Engineer: The target is a nucleotidyltransferase from Bacteria candidate phyla.

Target sequence: MVKDKLRIKDILNSIHNIGVFLEGKYYEDLEGSMLLKSAVMAQLMIIGEAAKNVSEKTKEKYEDIEWKKASSMRDILIHEYFGVEWEIVWDTIKEDLPILEAKLQEIYEETSNDKD

Starting minibinder: SVPEVLIEALEKIMDMARDNEDDPEAQMDALFDVLMLAQMIINNPEITEEDKKRVEKIRQAARELMEEVKAQ

Computed backbone of the complex, before any changes:
Amino acid sequence: MVKDKLRIKDILNSIHNIGVFLEGKYYEDLEGSMLLKSAVMAQLMIIGEAAKNVSEKTKEKYEDIEWKKASSMRDILIHEYFGVEWEIVWDTIKEDLPILEAKLQEIYEETSNDKD
Amino acid sequence: SVPEVLIEALEKIMDMARDNEDDPEAQMDALFDVLMLAQMIINNPEITEEDKKRVEKIRQAARELMEEVKAQ
Repeated sequence: MVKDKLRIKDILNSIHNIGVFLEGKYYEDLEGSMLLKSAVMAQLMIIGEAAKNVSEKTKEKYEDIEWKKASSMRDILIHEYFGVEWEIVWDTIKEDLPILEAKLQEIYEETSNDKD
Repeated sequence: SVPEVLIEALEKIMDMARDNEDDPEAQMDALFDVLMLAQMIINNPEITEEDKKRVEKIRQAARELMEEVKAQ
């Protein structure tokens, strides 16, 4: 459970970092910046890898979280022929990440109180 | 800065890869992600040569670990 807590913290930190990177910005800012694209991509990769490393017991306990969607996060970054679909990345950030963040924050606080 | 954030993210993924030694398939998946991100950072024209050297060291460590995993 200590490892699961660390992975959940990694996801939360990465969501926070994306929020900081994009504060006050619009899609056009992301689309026009290779450095910003790279930063967002790196955070989405962390989210995917950390979600893969959460134990099956924890995933079963918190079934309302879309763990497969979270662990497949980097798949939206890979398009075999045309590269990254940045509009889809933007929609994921705006629509999916806040939901994931809220649910994981609740779990993280419960786990911290349980003192694993 | 954004370059520091990129390298810190690369280091985090590498740490997760090292932590997966009990699951070689997951370890290899994470190591491929390290190589992909490292290449993307190196190809970014705004990154400094100093930071490229840091990324190259991480990329080499990932390659070495991949060889160790394959030898198992």

Analyst: Every structure and outcome here is a computed estimate, and none is a measurement.

Engineer: Could V2I cost the binder some of its grip on the target?

Analyst: No, the predicted grip tightens. Binder Val2, in the first helix, rests against target Leu35, and isoleucine keeps that contact. Its extra carbon may suit this greasy spot better. Elsewhere, binder Met40 gains contact with target Tyr81. This becomes the running best.

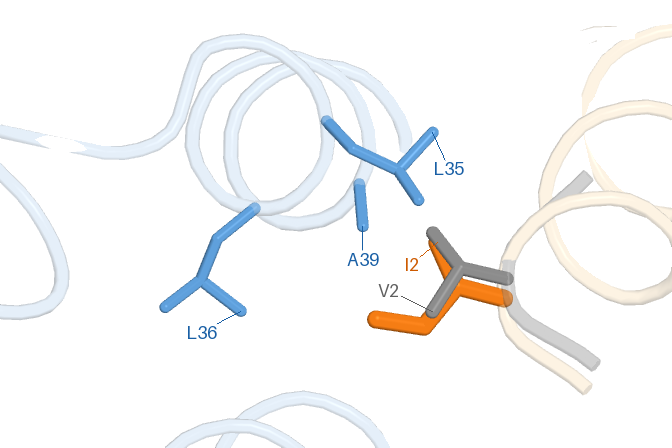
V2I beside target Leu35, Leu36 and Ala39, with the old side chain gray, the new one orange and target residues blue. Throughout, dashed lines are the polar contacts of just the one model drawn; some don't hold up in repeat predictions, and the text doesn't count them.

Engineer: How would D33T change the interaction?

Analyst: It is predicted to weaken it, so the edit is dropped. Binder Asp33, in the second helix, forms a salt bridge with target Arg74, though it sits near the like charge of target Glu49. Threonine hydrogen-bonds to Arg74 and touches target Met45, while binder Met36 loses Met45. These new contacts apparently don't repay the lost charge pair.

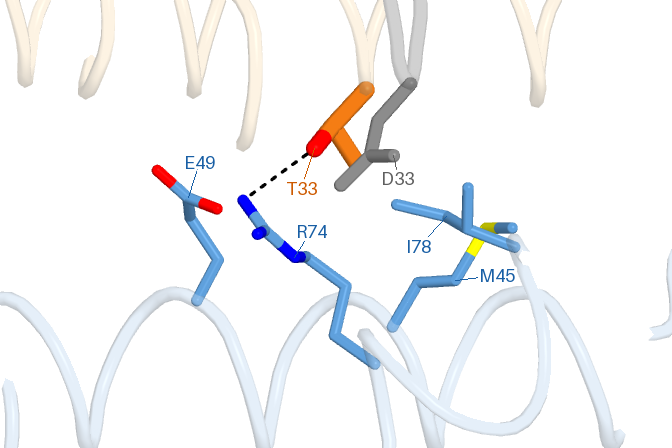
D33T with target Met45, Glu49, Arg74 and Ile78.

Engineer: Which direction does affinity move with K12G+N43Y?

Analyst: Sharply downward in the prediction, and neither edit stays. Binder Lys12, in the first helix, pairs with target Asp10 and lies along target Ile46. Glycine does neither, and it also tends to destabilize helices. Binder position 43 makes no lasting contact as asparagine or tyrosine. Losing lysine is the likelier cause, but it isn't isolated.

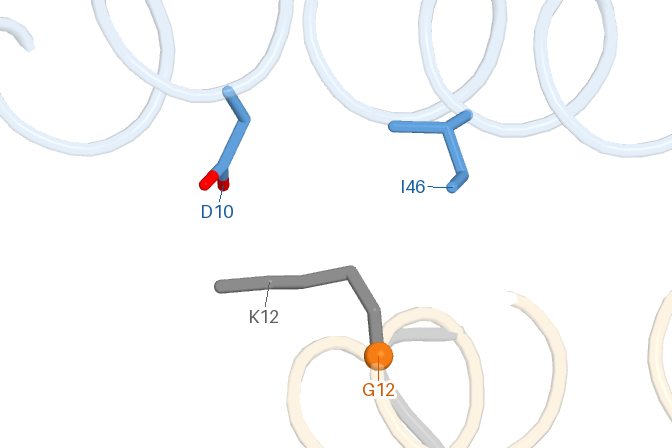
K12G with target Asp10 and Ile46.

Engineer: Is binding impaired by D19E+N20L?

Analyst: Yes, predicted binding is impaired, and the pair is discarded. Binder Asp19 only grazes target Lys3 and Arg7, whereas the longer glutamate forms a salt bridge with Arg7. But binder Asn20 loses its hydrogen bond to target Asn53, which leucine cannot make, and binder Met40 loses target Tyr81. The losses may outweigh the new bridge.

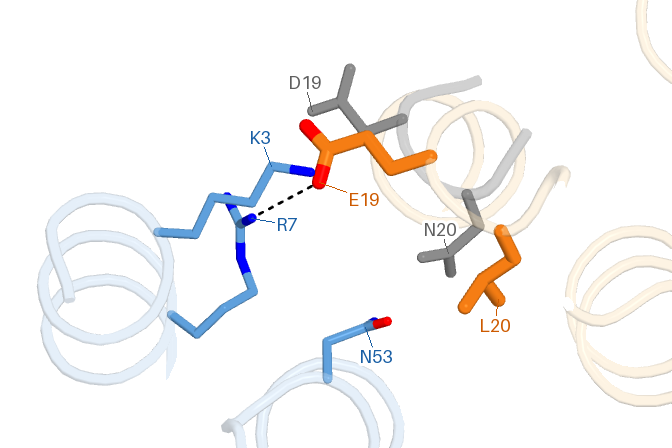
D19E+N20L with target Lys3, Arg7 and Asn53.

Engineer: How does N20L+N44I fare against the running best?

Analyst: It fares worse in the model and is set aside. Binder Leu20 leans on target Asn53, again without the hydrogen bond. In the loop after the second helix, binder position 44 touches target Leu35 as either residue, and binder Phe32 picks up target Ile78. Two setbacks with N20L suggest a preference for a polar residue there, though neither tests it alone.

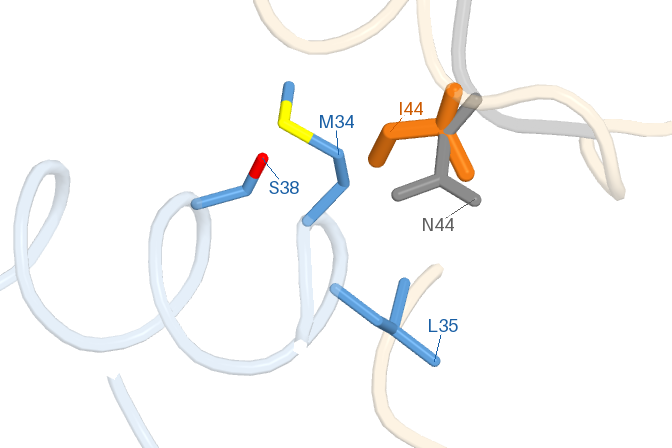
N44I with target Met34, Leu35 and Ser38.

Engineer: Could D33Y+M40Q loosen the grip?

Analyst: No, the expected grip stays about as before, so the running best stands. Binder Tyr33 gives up the bridge to target Arg74 but escapes the repulsion from target Glu49 and lies against target Met41, Met45 and Leu77. Binder Met40 trades contacts with target Ser38, Met41 and Tyr81 for glutamine's hydrogen bond to Ser38. Binder Asp23 gains a bridge to target Lys52, while binder Asn20 loses its hydrogen bond. Gains and losses seem to cancel.

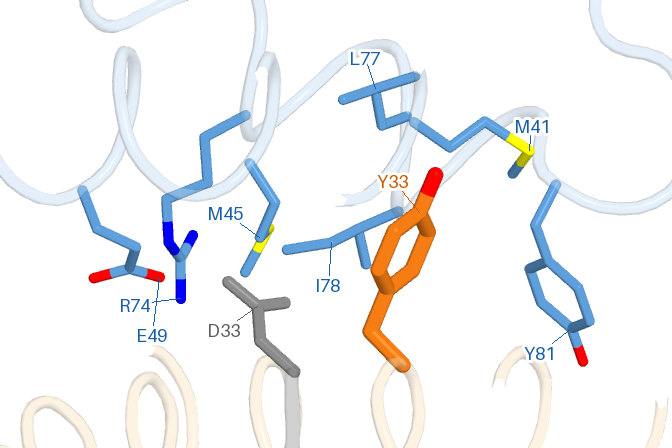
D33Y with target Met41, Met45, Glu49, Arg74, Leu77, Ile78 and Tyr81.

Engineer: What would M40I do to the interaction?

Analyst: The model expects it to weaken, so methionine stays. On the binder's second helix, isoleucine keeps target Ser38 and Met41 but misses Tyr81. A shorter, branched side chain may fit less well here than a long, flexible one.

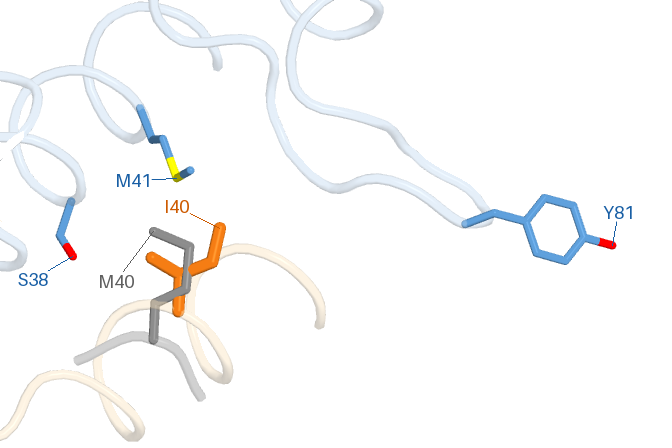
M40I with target Ser38, Met41 and Tyr81.

Engineer: Which way does affinity go with L6E+D33N?

Analyst: Predicted affinity falls steeply, and both edits are dropped. Binder Leu6, in the first helix, sits against target Ser38 and Ala39. Glutamate hydrogen-bonds to Ser38 and the Ala39 backbone, but probably pays for burying a charge. Binder Asn33 touches target Met45, Arg74 and Ile78 without the salt bridge. Either edit could be responsible.

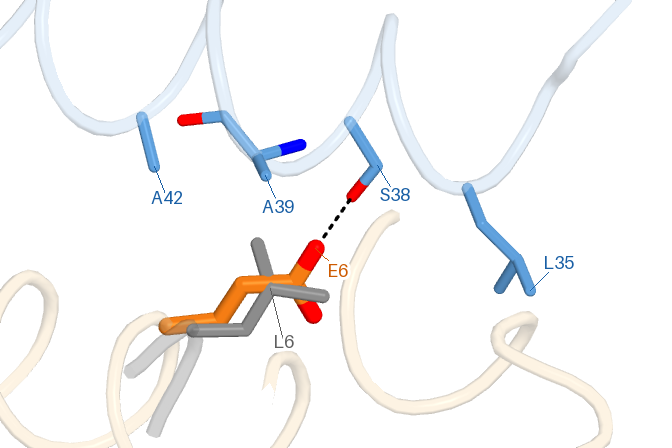
L6E with target Leu35, Ser38, Ala39 and Ala42.

Engineer: Does A9E impair binding?

Analyst: Yes, severely, by prediction, so alanine stays. Binder Ala9, in the first helix, just brushes target Ala42, Gln43 and Ile46. With glutamate, the model cannot place the binder reliably. Those light contacts may mark a tight space with no room for a larger side chain.

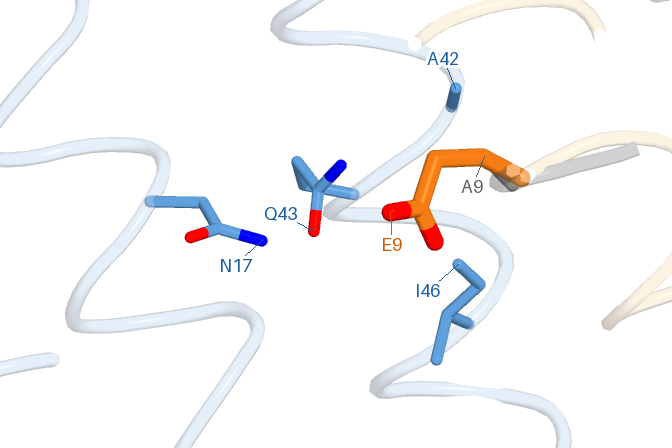
A9E with target Asn17, Ala42, Gln43 and Ile46.

Engineer: How does M36F+E46Y compare with the running best?

Analyst: It is predicted to fare worse and isn't kept. Binder Met36, in the second helix, touches target Met45 and Ile78, while phenylalanine swaps Ile78 for target Met41. Binder loop position 46 meets target Leu35 either way. Binder Leu6 loses target Ala39 and binder Met40 loses target Tyr81, so the rigid rings may disturb the fit.

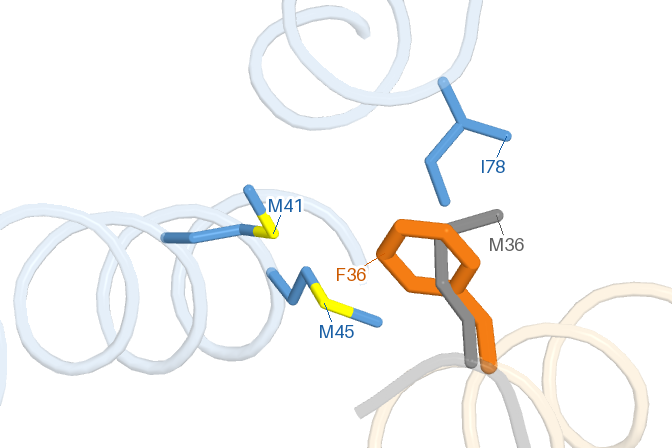
M36F with target Met41, Met45 and Ile78.

Engineer: Could N44I+K53E cost some grip?

Analyst: Yes, the computed grip loosens, and the pair is discarded. Binder position 44 still touches target Leu35, and binder position 53, in the third helix, has no lasting target contact before or after. Binder Asp19 even gains a backbone hydrogen bond to target Lys3. The contacts don't explain this result.

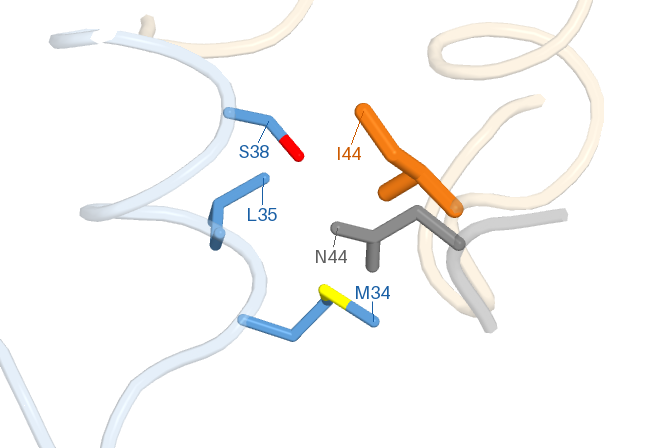
N44I with target Met34, Leu35 and Ser38.

Engineer: How would I13L+N43A change the interaction?

Analyst: It would strengthen it, the model predicts, making this the running best. Binder position 13, in the first helix, keeps target Met45 and Ile46, and position 43 still has no lasting contact. Binder Asn20 moves its hydrogen bond from target Asn53 to Glu49, while binder Leu6 loses target Ala39 and binder Met16 loses target Arg7. Both new residues favor helices more than the old ones, which may help, but neither can take the credit alone.

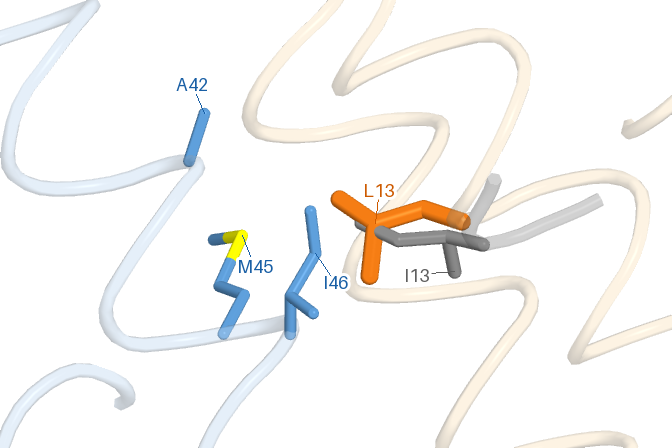
I13L with target Ala42, Met45 and Ile46.

Engineer: Where does affinity move with M16H+N44Y?

Analyst: Far downward, as modelled, so neither edit is carried forward. Binder Met16, in the first helix, lies against target Glu49 and Ala50. Histidine keeps both and adds hydrogen bonds with target Asp10 and Asn53. Binder Tyr44 presses on target Leu35, which asparagine only grazed, but binder Pro3 loses Leu35 and binder Asp29 loses a backbone hydrogen bond to target Arg74. The rings may be shifting the binder out of place.

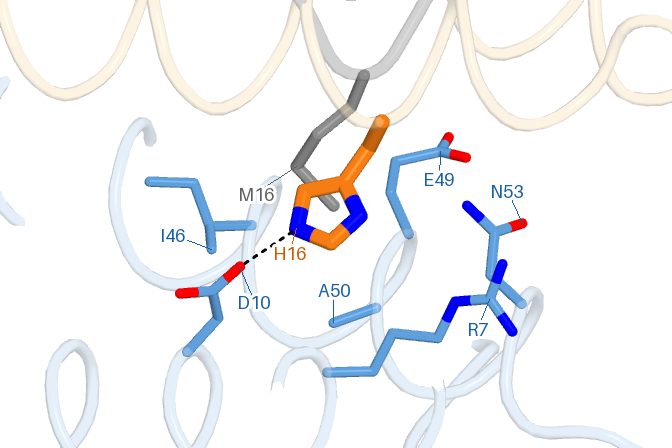
M16H with target Arg7, Asp10, Ile46, Glu49, Ala50 and Asn53.

Engineer: Is binding impaired by L13Y+N44V?

Analyst: Not at all. Predicted binding is enhanced, and this becomes the running best. Binder Tyr13 keeps target Met45 and Ile46 and extends to Glu49. Binder Val44 settles against target Met34 and Leu35, which asparagine hardly reached. Binder Met16 gains target Ile46, binder Leu37 gains target Met45, and binder Lys12 and Asp33 no longer sit near like charges. Fuller hydrophobic contact probably helps, though the two edits aren't separated.

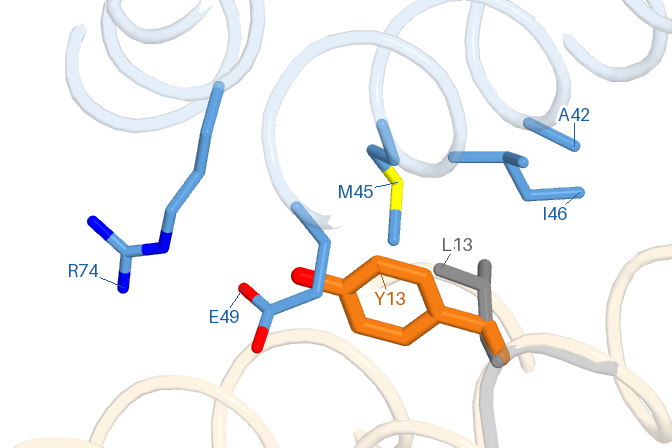
L13Y with target Ala42, Met45, Ile46, Glu49 and Arg74.

Engineer: How does the A9V variant fare?

Analyst: Far worse in the prediction, and it is dropped. Binder Ala9 lightly touches target Ala42, Gln43 and Ile46, and with valine no dependable complex emerges. Valine is uncharged and only modestly larger, so this result and glutamate's together point to size.

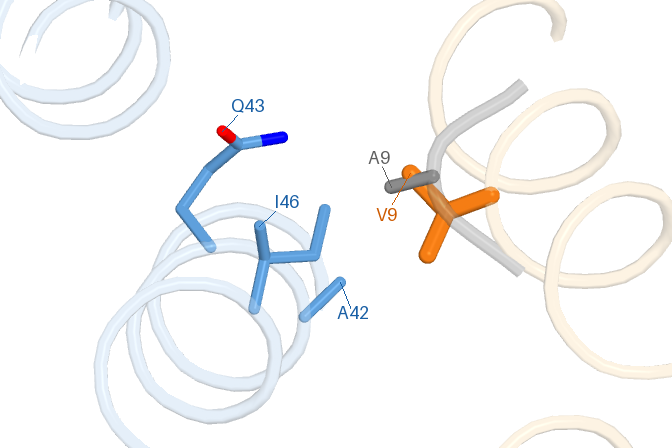
A9V with target Ala42, Gln43 and Ile46.

Engineer: Could A9F+A43L weaken the grip?

Analyst: Yes, the predicted grip loosens drastically, so both alanines stay. Binder Ala43 skims target Met34, and binder Ala9 faces the same narrow spot. The variant's placement is too uncertain to read contacts from. Crowding at position 9 would suffice to explain it, leaving leucine's effect unknown.

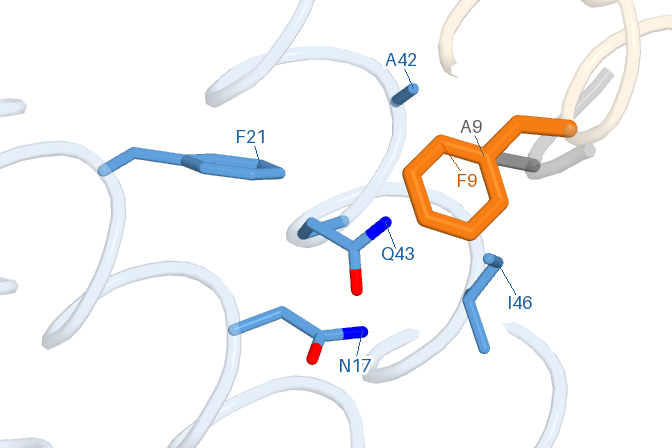
A9F with target Asn17, Phe21, Ala42, Gln43 and Ile46.

Engineer: How would L6Y affect the interaction?

Analyst: It is expected to weaken it greatly, so leucine stays. Binder Leu6 rests on target Ser38, and with tyrosine the model finds no trustworthy arrangement. Taken with the glutamate variant, this suggests a site suited to a medium, nonpolar side chain.

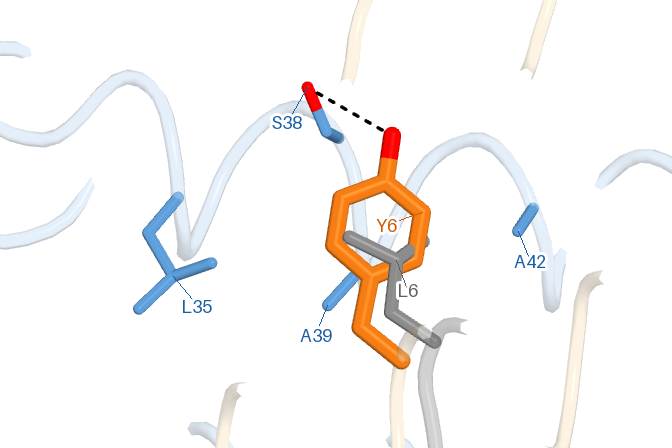
L6Y with target Leu35, Ser38, Ala39 and Ala42.

Engineer: Which direction does affinity take with E46D?

Analyst: Steeply downward in the model, and glutamate stays. Binder Glu46 touches target Leu35, but aspartate, one carbon shorter, makes no lasting contact. Binder Ile2 loses target Phe21, binder Pro3 loses Leu35, and binder Val44 loses target Met34. Binder Asp19 gains a bridge to target Arg7, while binder Asp33 again nears target Glu49. Since the charge is unchanged, reach or loop shape probably matters.

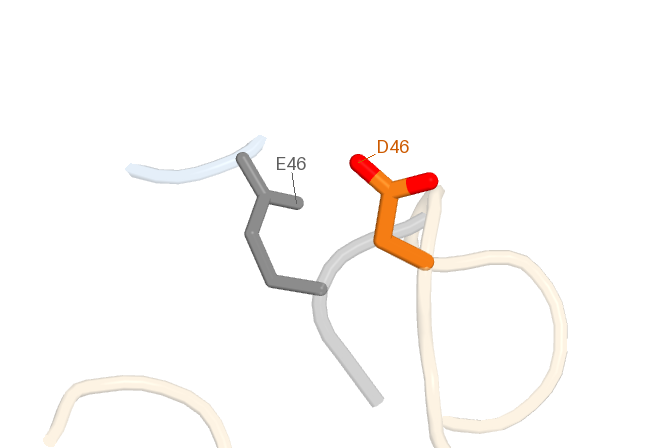
E46D, with the old binder laid onto the new pose and no target residue close enough to draw.

Engineer: Which design is best overall?

Analyst: The one from the L13Y+N44V step, carrying V2I+I13Y+N43A+N44V relative to the start. It is predicted to bind far better than the starting design, and its interface is modelled with confidence.

Final sequence: SIPEVLIEALEKYMDMARDNEDDPEAQMDALFDVLMLAQMIIAVPEITEEDKKRVEKIRQAARELMEEVKAQ

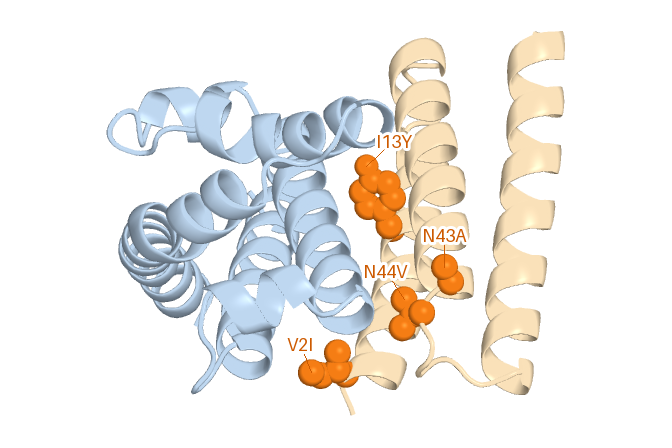
The whole final complex, with the target pale blue, the binder pale orange and side chains that differ from the start as orange spheres.

Engineer: What does this target want from a binder?

Analyst: The predictions favor close hydrophobic cover of two patches. Target Phe21, Met34 and Leu35 are covered by binder Ile2, Pro3, Val5, Val44, Pro45 and Glu46. The stretch from target Ser38 to Ala50 takes binder Leu6, Tyr13, Met16, Leu37 and Met40, with alanine at binder position 9 apparently letting the helices sit close.

Around these patches, the predictions favor keeping binder Lys12 paired with target Asp10, binder Asn20 hydrogen-bonded to target Glu49, and binder Asp33 paired with target Arg74, although tyrosine at 33 holds level alongside M40Q. The support for Lys12, Tyr13, Met16, Asn20 and Val44 comes from combined edits, so it is less certain.

On the binder, they argue against enlarging Ala9, putting a ring or probably a charge at position 6, using threonine at 33 or isoleucine at 40, and shortening Glu46. Added hydrogen bonds are no guarantee of better predicted binding when the fit suffers elsewhere.